# A helical minibinder against a nuclear transport factor 2 family protein

The target was a nuclear transport factor 2 family protein from Pseudomonadota, or possibly one domain of it. The site was largely hydrophobic and spanned a stretch of β-strands, a short helix and nearby loops. All structures, and all verdicts on whether binding rose, fell or held, came from computation rather than measurement.

Target sequence: MMSADISTSYLRSFSSGDPIVVANHVTDDFENNQMGVFGESIKGKTAYIQRLKPFLAKFKDLRYSTSNIIAEAEKVALAYDMTCSVDEHPIRMQGVMMITISDGLIRERSDYWDGLSFLMQTGMF

Starting binder, 93 residues: HEDDGGLTPEEKEEKARRLSGKIAKLLEENQKINKEVPKEIKKYKEKRKKSDGEESKELRKDFLRKLRKLSKKHHKNLRKIIKYLRKLEKLQN

The predicted pose of the binder on its target:
């Protein structure tokens, strides 16, 4: 289950709050596909780091909990819960993630997070 | 002790394909919902600018009703996806 371990290590790294620590898990040509409401996809590790900076600053105490992990060769599908604090409001989101591994790093991630639940929790219309 | 139900490798692969297909379909449905929500928000905001008093209150009620309906459908689909992922995980163990 090497691909599953790579994926869970990546998600666990978000709790560091450090964009560089997170981005060290992805390839230079990384594609981050955000499939939730208002999701903005990016391509490239450099662009990912720039996106991670404001994200990690706003989503405080971020923690992923993964479950139901399916790994087949270099592809991983998993379910997750994510908790954090945004502007002092506790947030809990659920989602599903599809991950492709290349050379021990994450090359592509499609994140199907429940963004509508986030909007309803925060009122950010 | 793990019980795979006596399925052959080929039968397991076929069942996994069916479950994966169901997951893909539900993800696609939720993708469509996620693209619909920004359109509804924009539409509401444009109408809100042109309204007053009781019209504004009614517009907000209708908008929130639409969002709640979309949210319930999205959440229901997500829970089905997670259920199918659990079945896939059991199938491979």
């Amino acid at each position: 289950m090497m691909s599953a371990d790579i994926s869970t290590s990546y998600l666990r790294s978000f709790s560091s709050g450090d964009p560089i620590v997170v981005a060290n898990h992805v390839t230079d040509d990384f594609e981050n596909n955000q499939m939730g409401v208002f999701g903005e996809s990016i391509k490239g590790k450099t662009a990912y780091i720039q996106r991670l900076k404001p994200f990690l600053a706003k989503f405080k105490d971020l923690r992923y909990s993964t479950s139901n992990i399916i790994a087949e060769a270099e592809k991983v599908a998993l379910a997750y819960d994510m908790t954090c604090s945004v502007d002092e409001h506790p947030i809990r989101m659920q989602g599903v993630m599809m991950i492709t591994i290349s050379d021990g790093l994450i090359r592509e991630r499609s994140d199907y997070w429940d963004g509508l639940s986030f909007l309803m929790q925060t009122g950010m219309f | 002790h793990e019980d795979d139900g006596g399925l052959t490798p080929e039968e397991k692969e076929e069942k996994a394909r069916r479950l994966s297909g169901k997951i893909a379909k539900l993800l696609e449905e939720n993708q469509k919902i996620n693209k619909e929500v920004p359109k509804e928000i924009k539409k509401y905001k444009e109408k809100r600018k042109k309204s007053d008093g009781e019209e504004s209150k009614e517009l907000r009620k209708d908008f929130l009703r639409k969002l709640r309906k979309l949210s319930k459908k999205h959440h229901k689909n997500l829970r089905k996806i997670i259920k199918y992922l659990r079945k896939l995980e059991k199938l491979q163990n």

The binder met the site with two helices. Helix 1 ran past target Y112 and the loop from M35 to F38. Helix 2 ran from target F125, M120 and L116, past D114, and across the strands to N68 and I70. Each variant was built on, and compared with, the working design, meaning the best one so far. Substitutions always refer to the binder.

## Helix 2 and the rim of the site

Owing to R60F, the complex was predicted to weaken. Neither arginine nor phenylalanine at this helix 2 position made steady contact with the target, so the contacts did not explain the loss. The substitution was dropped.

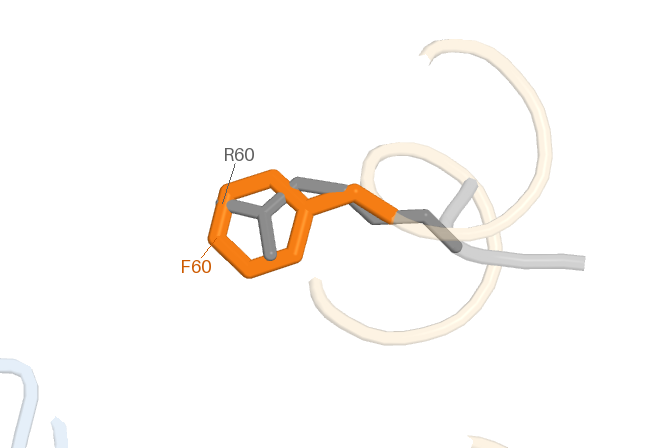
R60F, with no target residue near enough to be drawn; in the close-ups the old side chain is gray, the new one orange and target residues blue. The close-ups each come from a single predicted structure, whose polar contacts are dashed; the text counts only contacts that most of the models share.

With E89K, affinity would probably stay put. Near the end of helix 2, the glutamate had hydrogen-bonded to target N68 and rested against N68 and I70. Lysine stayed against I70 and bonded to the backbone of I69 instead. One polar contact apparently made up for the other despite the reversed charge, and the working design kept E89.

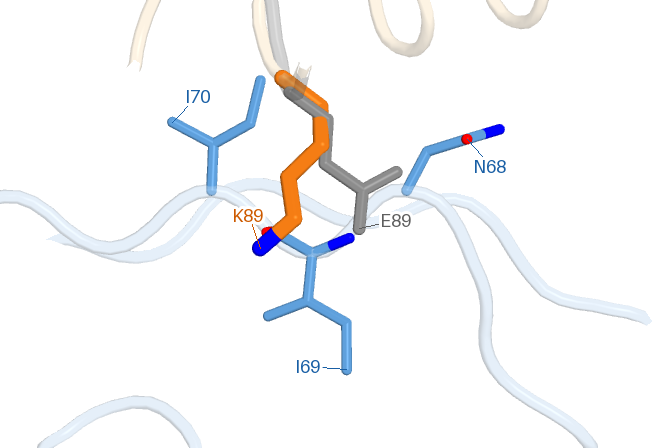
E89K beside target N68, I69 and I70.

L27K, K45E and R68E: predicted binding deteriorated sharply. Binder L27 had lain against target Y112, K45 had bonded to the backbone of F125, and R68 had grazed M120. The variant could not be placed on the target with confidence, so its contacts were unknown. Charging a hydrophobic contact or removing a hydrogen-bond donor could each have hurt, but the effects were inseparable, and all were discarded.

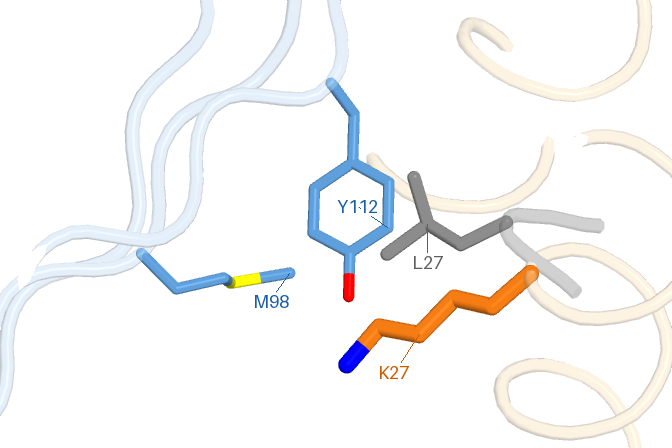
L27K shown with target M98 and Y112.

After L85E, the modelled complex was about as stable as before. The helix 2 leucine had covered target A79 and V96. Glutamate still touched V96, reached N68 and I70, and hydrogen-bonded to the backbone of A79. Nearby, the bond to target N68 passed from binder E89 to the backbone of I82. New polar partners may have offset the cost of a charge on this hydrophobic surface. L85 stayed.

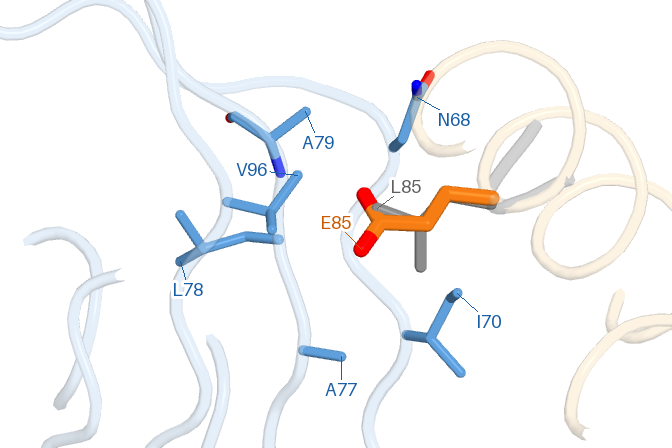
L85E among target N68, I70, A77, L78, A79 and V96.

## The M35 loop and the strand surface

Given L27Q, N34D and F63P, affinity would probably decrease. Binder Q27 still met target Y112. D34 stayed beside target G36 and V37 but lost the asparagine's bond to the M35 backbone, as expected of a side chain that normally cannot donate a hydrogen bond. P63 gave up the phenylalanine's contact with target F125, and proline also tends to disrupt helices. Binder Y44 gained contact with F125, while K45 lost its bond there. No single cause could be assigned, and the set was dropped.

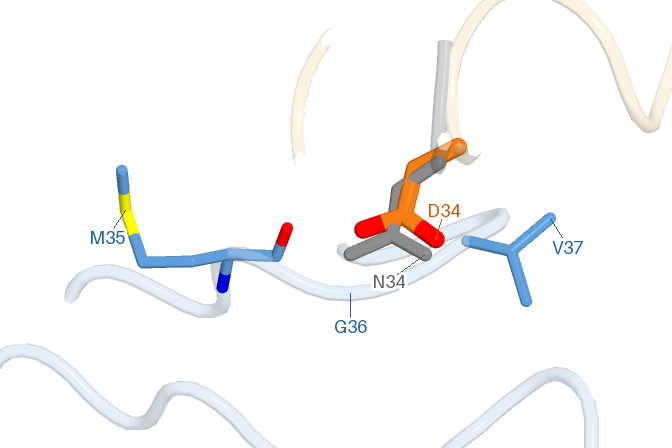
N34D next to target M35, G36 and V37.

Q31E, L64Y and H74F: computed binding fell far below that of the working design. Binder E31 still touched target M35, and Y64 added M120 to the leucine's contact with F125. F74 remained against target D114 but could not keep the histidine's hydrogen bond, and binder L78 lost touch with D114. Leaving that carboxylate beside a nonpolar ring was a plausible cost, though not an isolated one. None was kept.

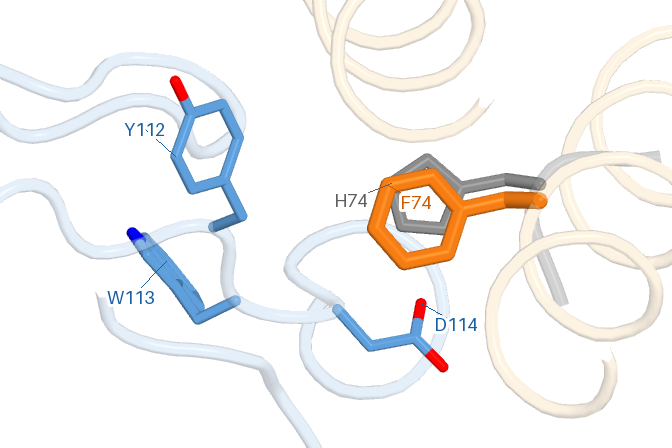
H74F near target Y112, W113 and D114.

Owing to L27V, the complex was expected to weaken. Valine touched target Y112 just as leucine had, and distant binder E89 gained a bond to the target's I69 backbone, so the contacts offered no clear reason. Valine is shorter and less suited to helices, which may have mattered. Every replacement tried here was consistent with a preference for leucine, and L27 remained.

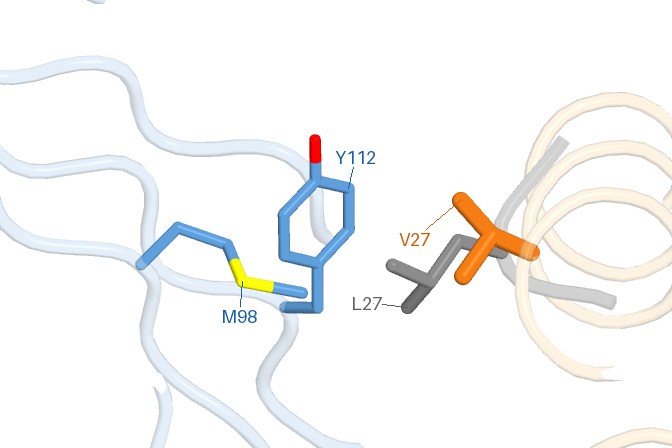
L27V shown with target M98 and Y112.

In the case of L88N, affinity would probably decline. Late in helix 2, both side chains lay against target I70, and binder E89 again gained a bond to the I69 backbone. A polar amide was presumably a poorer partner than leucine for the hydrocarbon side chain of isoleucine. L88 was retained.

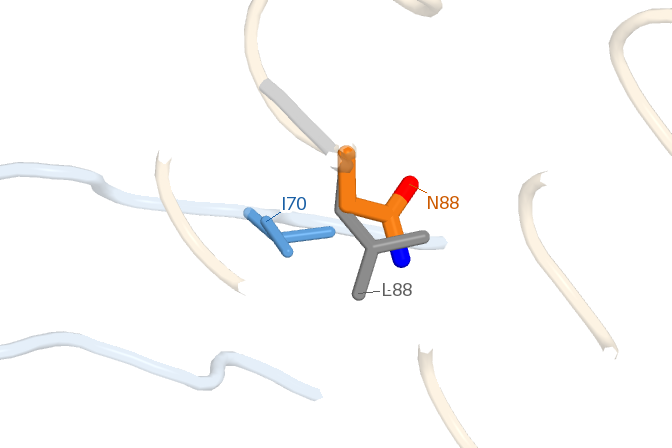
L88N against target I70.

## The patch from L116 to F125

L67F: predicted binding improved greatly over the working design. In helix 2, leucine had touched target M120 and F125. Phenylalanine kept those contacts and extended to L116 and L119, while binder H74 also came against L116. The larger, flat ring probably filled this hydrophobic patch more completely. F67 was carried forward into the new working design.

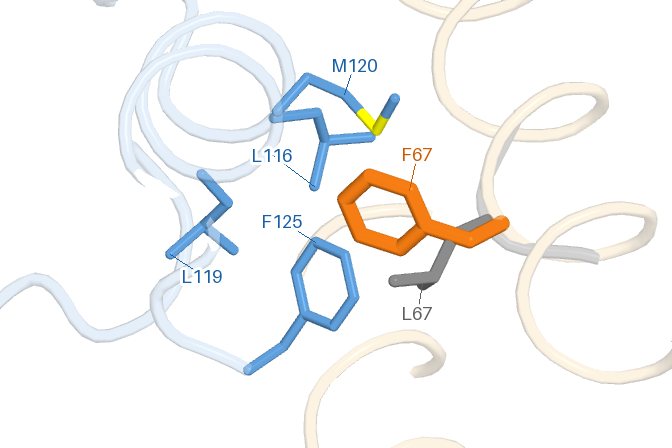
L67F amid target L116, L119, M120 and F125.

With V37W, P38I and F67M together, the complex was predicted to weaken severely. Binder V37 had touched target V37 and L116, and tryptophan spread further, to F38, L119, M120 and F125. Binder I38 met target V37 and F38 as proline had. M67, however, kept only M120 of the phenylalanine's partners, and binder Q31 and N34 lost contact with target Y112 and G36, respectively. The tryptophan may have intruded on the patch without replacing the fit of F67, although no substitution could be blamed alone. The set was rejected.

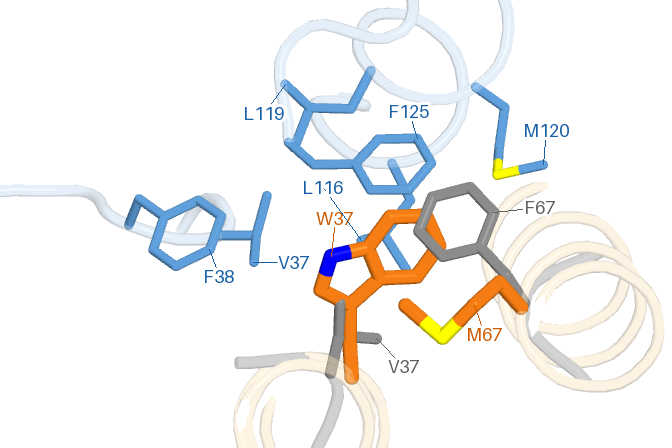
V37W and F67M with target V37, F38, L116, L119, M120 and F125.

Given L64Y alone, affinity would probably hold steady. Tyrosine leaned on target F125 as leucine had, suggesting room for either side chain. This pointed toward Q31E or H74F in the earlier loss involving L64Y, though that variant had lacked F67. The working design kept L64.

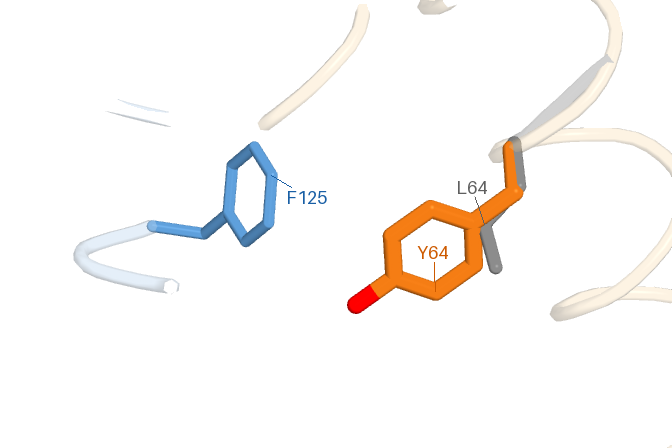
L64Y beside target F125.

R60F, now alongside F67: modelled binding deteriorated versus the working design. Again, neither side chain had a lasting target contact. Trading a charged, helix-friendly residue for a possibly exposed ring may have harmed the binder itself, but the interface gave no explanation. R60 stayed.

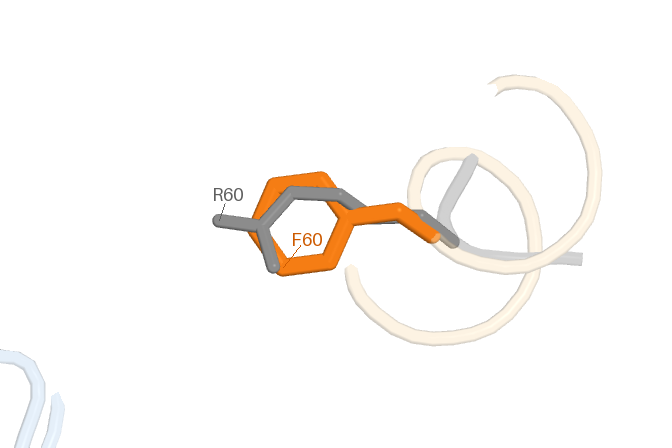
R60F, with no target residue close enough to appear.

Owing to R68E alone, the complex was predicted to loosen. The helix 2 arginine had only brushed target M120, and glutamate made no steady contact. So small a contact hardly explained the result, and the charge reversal may have contributed. R68 was kept.

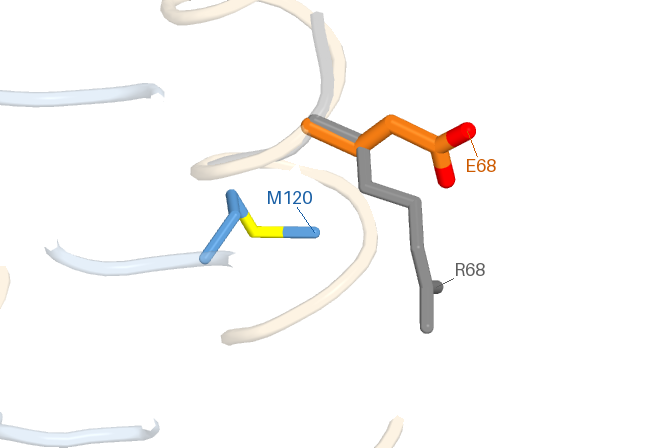
R68E near target M120.

With F63V, F67M and I82E, affinity would probably drop steeply. Binder V63 only skimmed target F125, where phenylalanine had sat firmly, and M67 merely grazed L116 and M120. E82 kept the isoleucine's contact with target A79 and added a bond to S67. Elsewhere, binder H75 switched its bond from target D114 to Q94, and binder Q31 lost one to the M35 backbone. Stripping both aromatic rings from the patch was a likely cause, but was not tested separately. All were discarded.

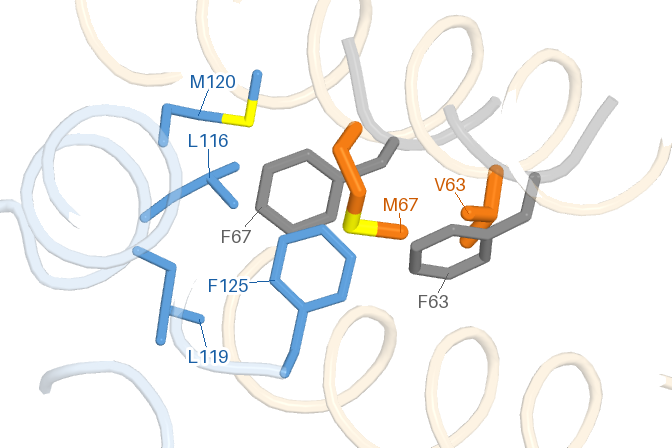
F67M and F63V facing target L116, L119, M120 and F125.

## The F38 loop and the N68 edge

V37A, P38E and K45R: predicted binding improved over the working design. In helix 1, A37 kept contact with target L116 but let go of target V37. E38 preserved the proline's contacts with target V37 and F38 and added a hydrogen bond to the F38 backbone. R45 bonded to the backbone of target F125, which the lysine by then scarcely reached. Binder K42 also met F38, while Q31 and N34 lost contact with target Y112 and G36, respectively. The new bonds, or a more regular helix without proline, may have helped, but the credit belonged to the set. It was carried forward whole.

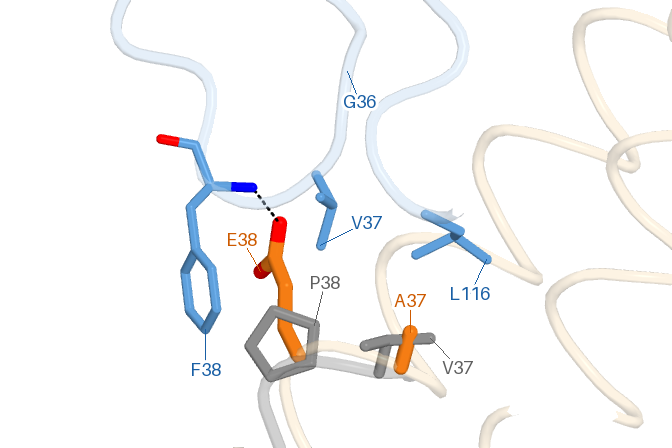
P38E and V37A alongside target G36, V37, F38 and L116.

After E89R, the computed complex was about as stable as before. Arginine touched target N68 but lost the glutamate's hydrogen bond there and its contact with I70. Binder Q92 also lost a bond to the target's A71 backbone. As with lysine earlier, this edge seemed tolerant of either charge. E89 remained.

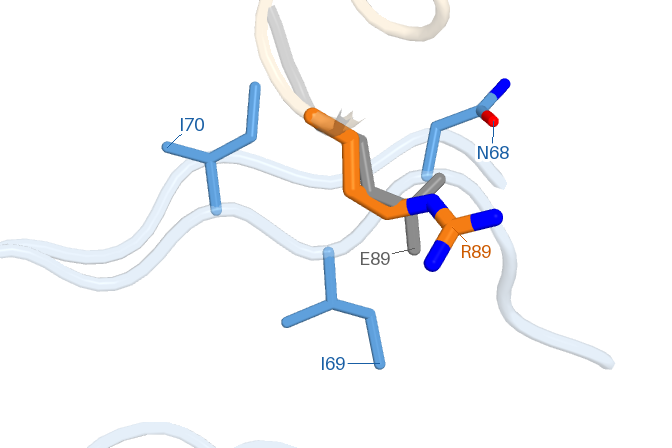
E89R by target N68, I69 and I70.

## The interface as a whole

The best design combined L67F with V37A, P38E and K45R. It was predicted to bind far better than the starting binder, with a confidently modelled interface.

Final sequence: HEDDGGLTPEEKEEKARRLSGKIAKLLEENQKINKEAEKEIKKYREKRKKSDGEESKELRKDFLRKFRKLSKKHHKNLRKIIKYLRKLEKLQN

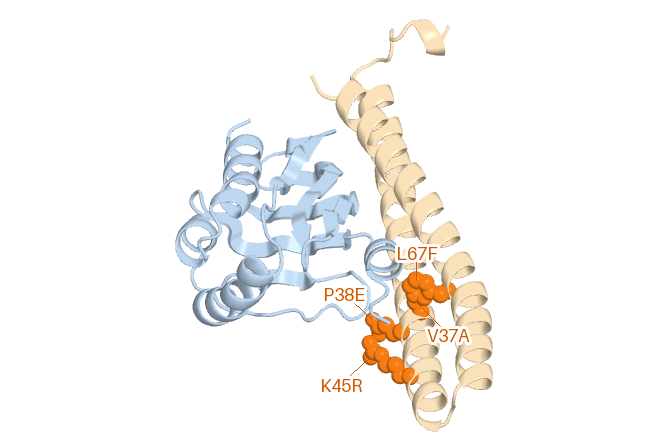
The whole final complex, with the target pale blue, the binder pale orange and the side chains that differ from the start as orange spheres.

Above all, the predictions favored phenylalanine at binder position 67, covering target L116, L119, M120 and F125, with F63 beside it against F125. They also favored leucine at binder positions 27 and 88, facing target Y112 and I70. Binder L78, I81 and I82 covered the strands, though none was varied alone.

Around these hydrophobic contacts, the favored design held polar side chains able to hydrogen-bond: binder Q31 and N34 to the target's M35 backbone, and H74 and H75 to D114. A small A37, with E38 and R45 bonding to the target backbone, was favored as a group. Binder position 64 tolerated tyrosine, 85 glutamate and 89 either charge, with no predicted gain.

The predictions argued against valine at binder position 27, asparagine at 88, phenylalanine at 60 and glutamate at 68. On the weaker evidence of combined substitutions, they also discouraged tryptophan at 37, removing the rings at 63 and 67, and giving up the hydrogen bonds at 34 and 74.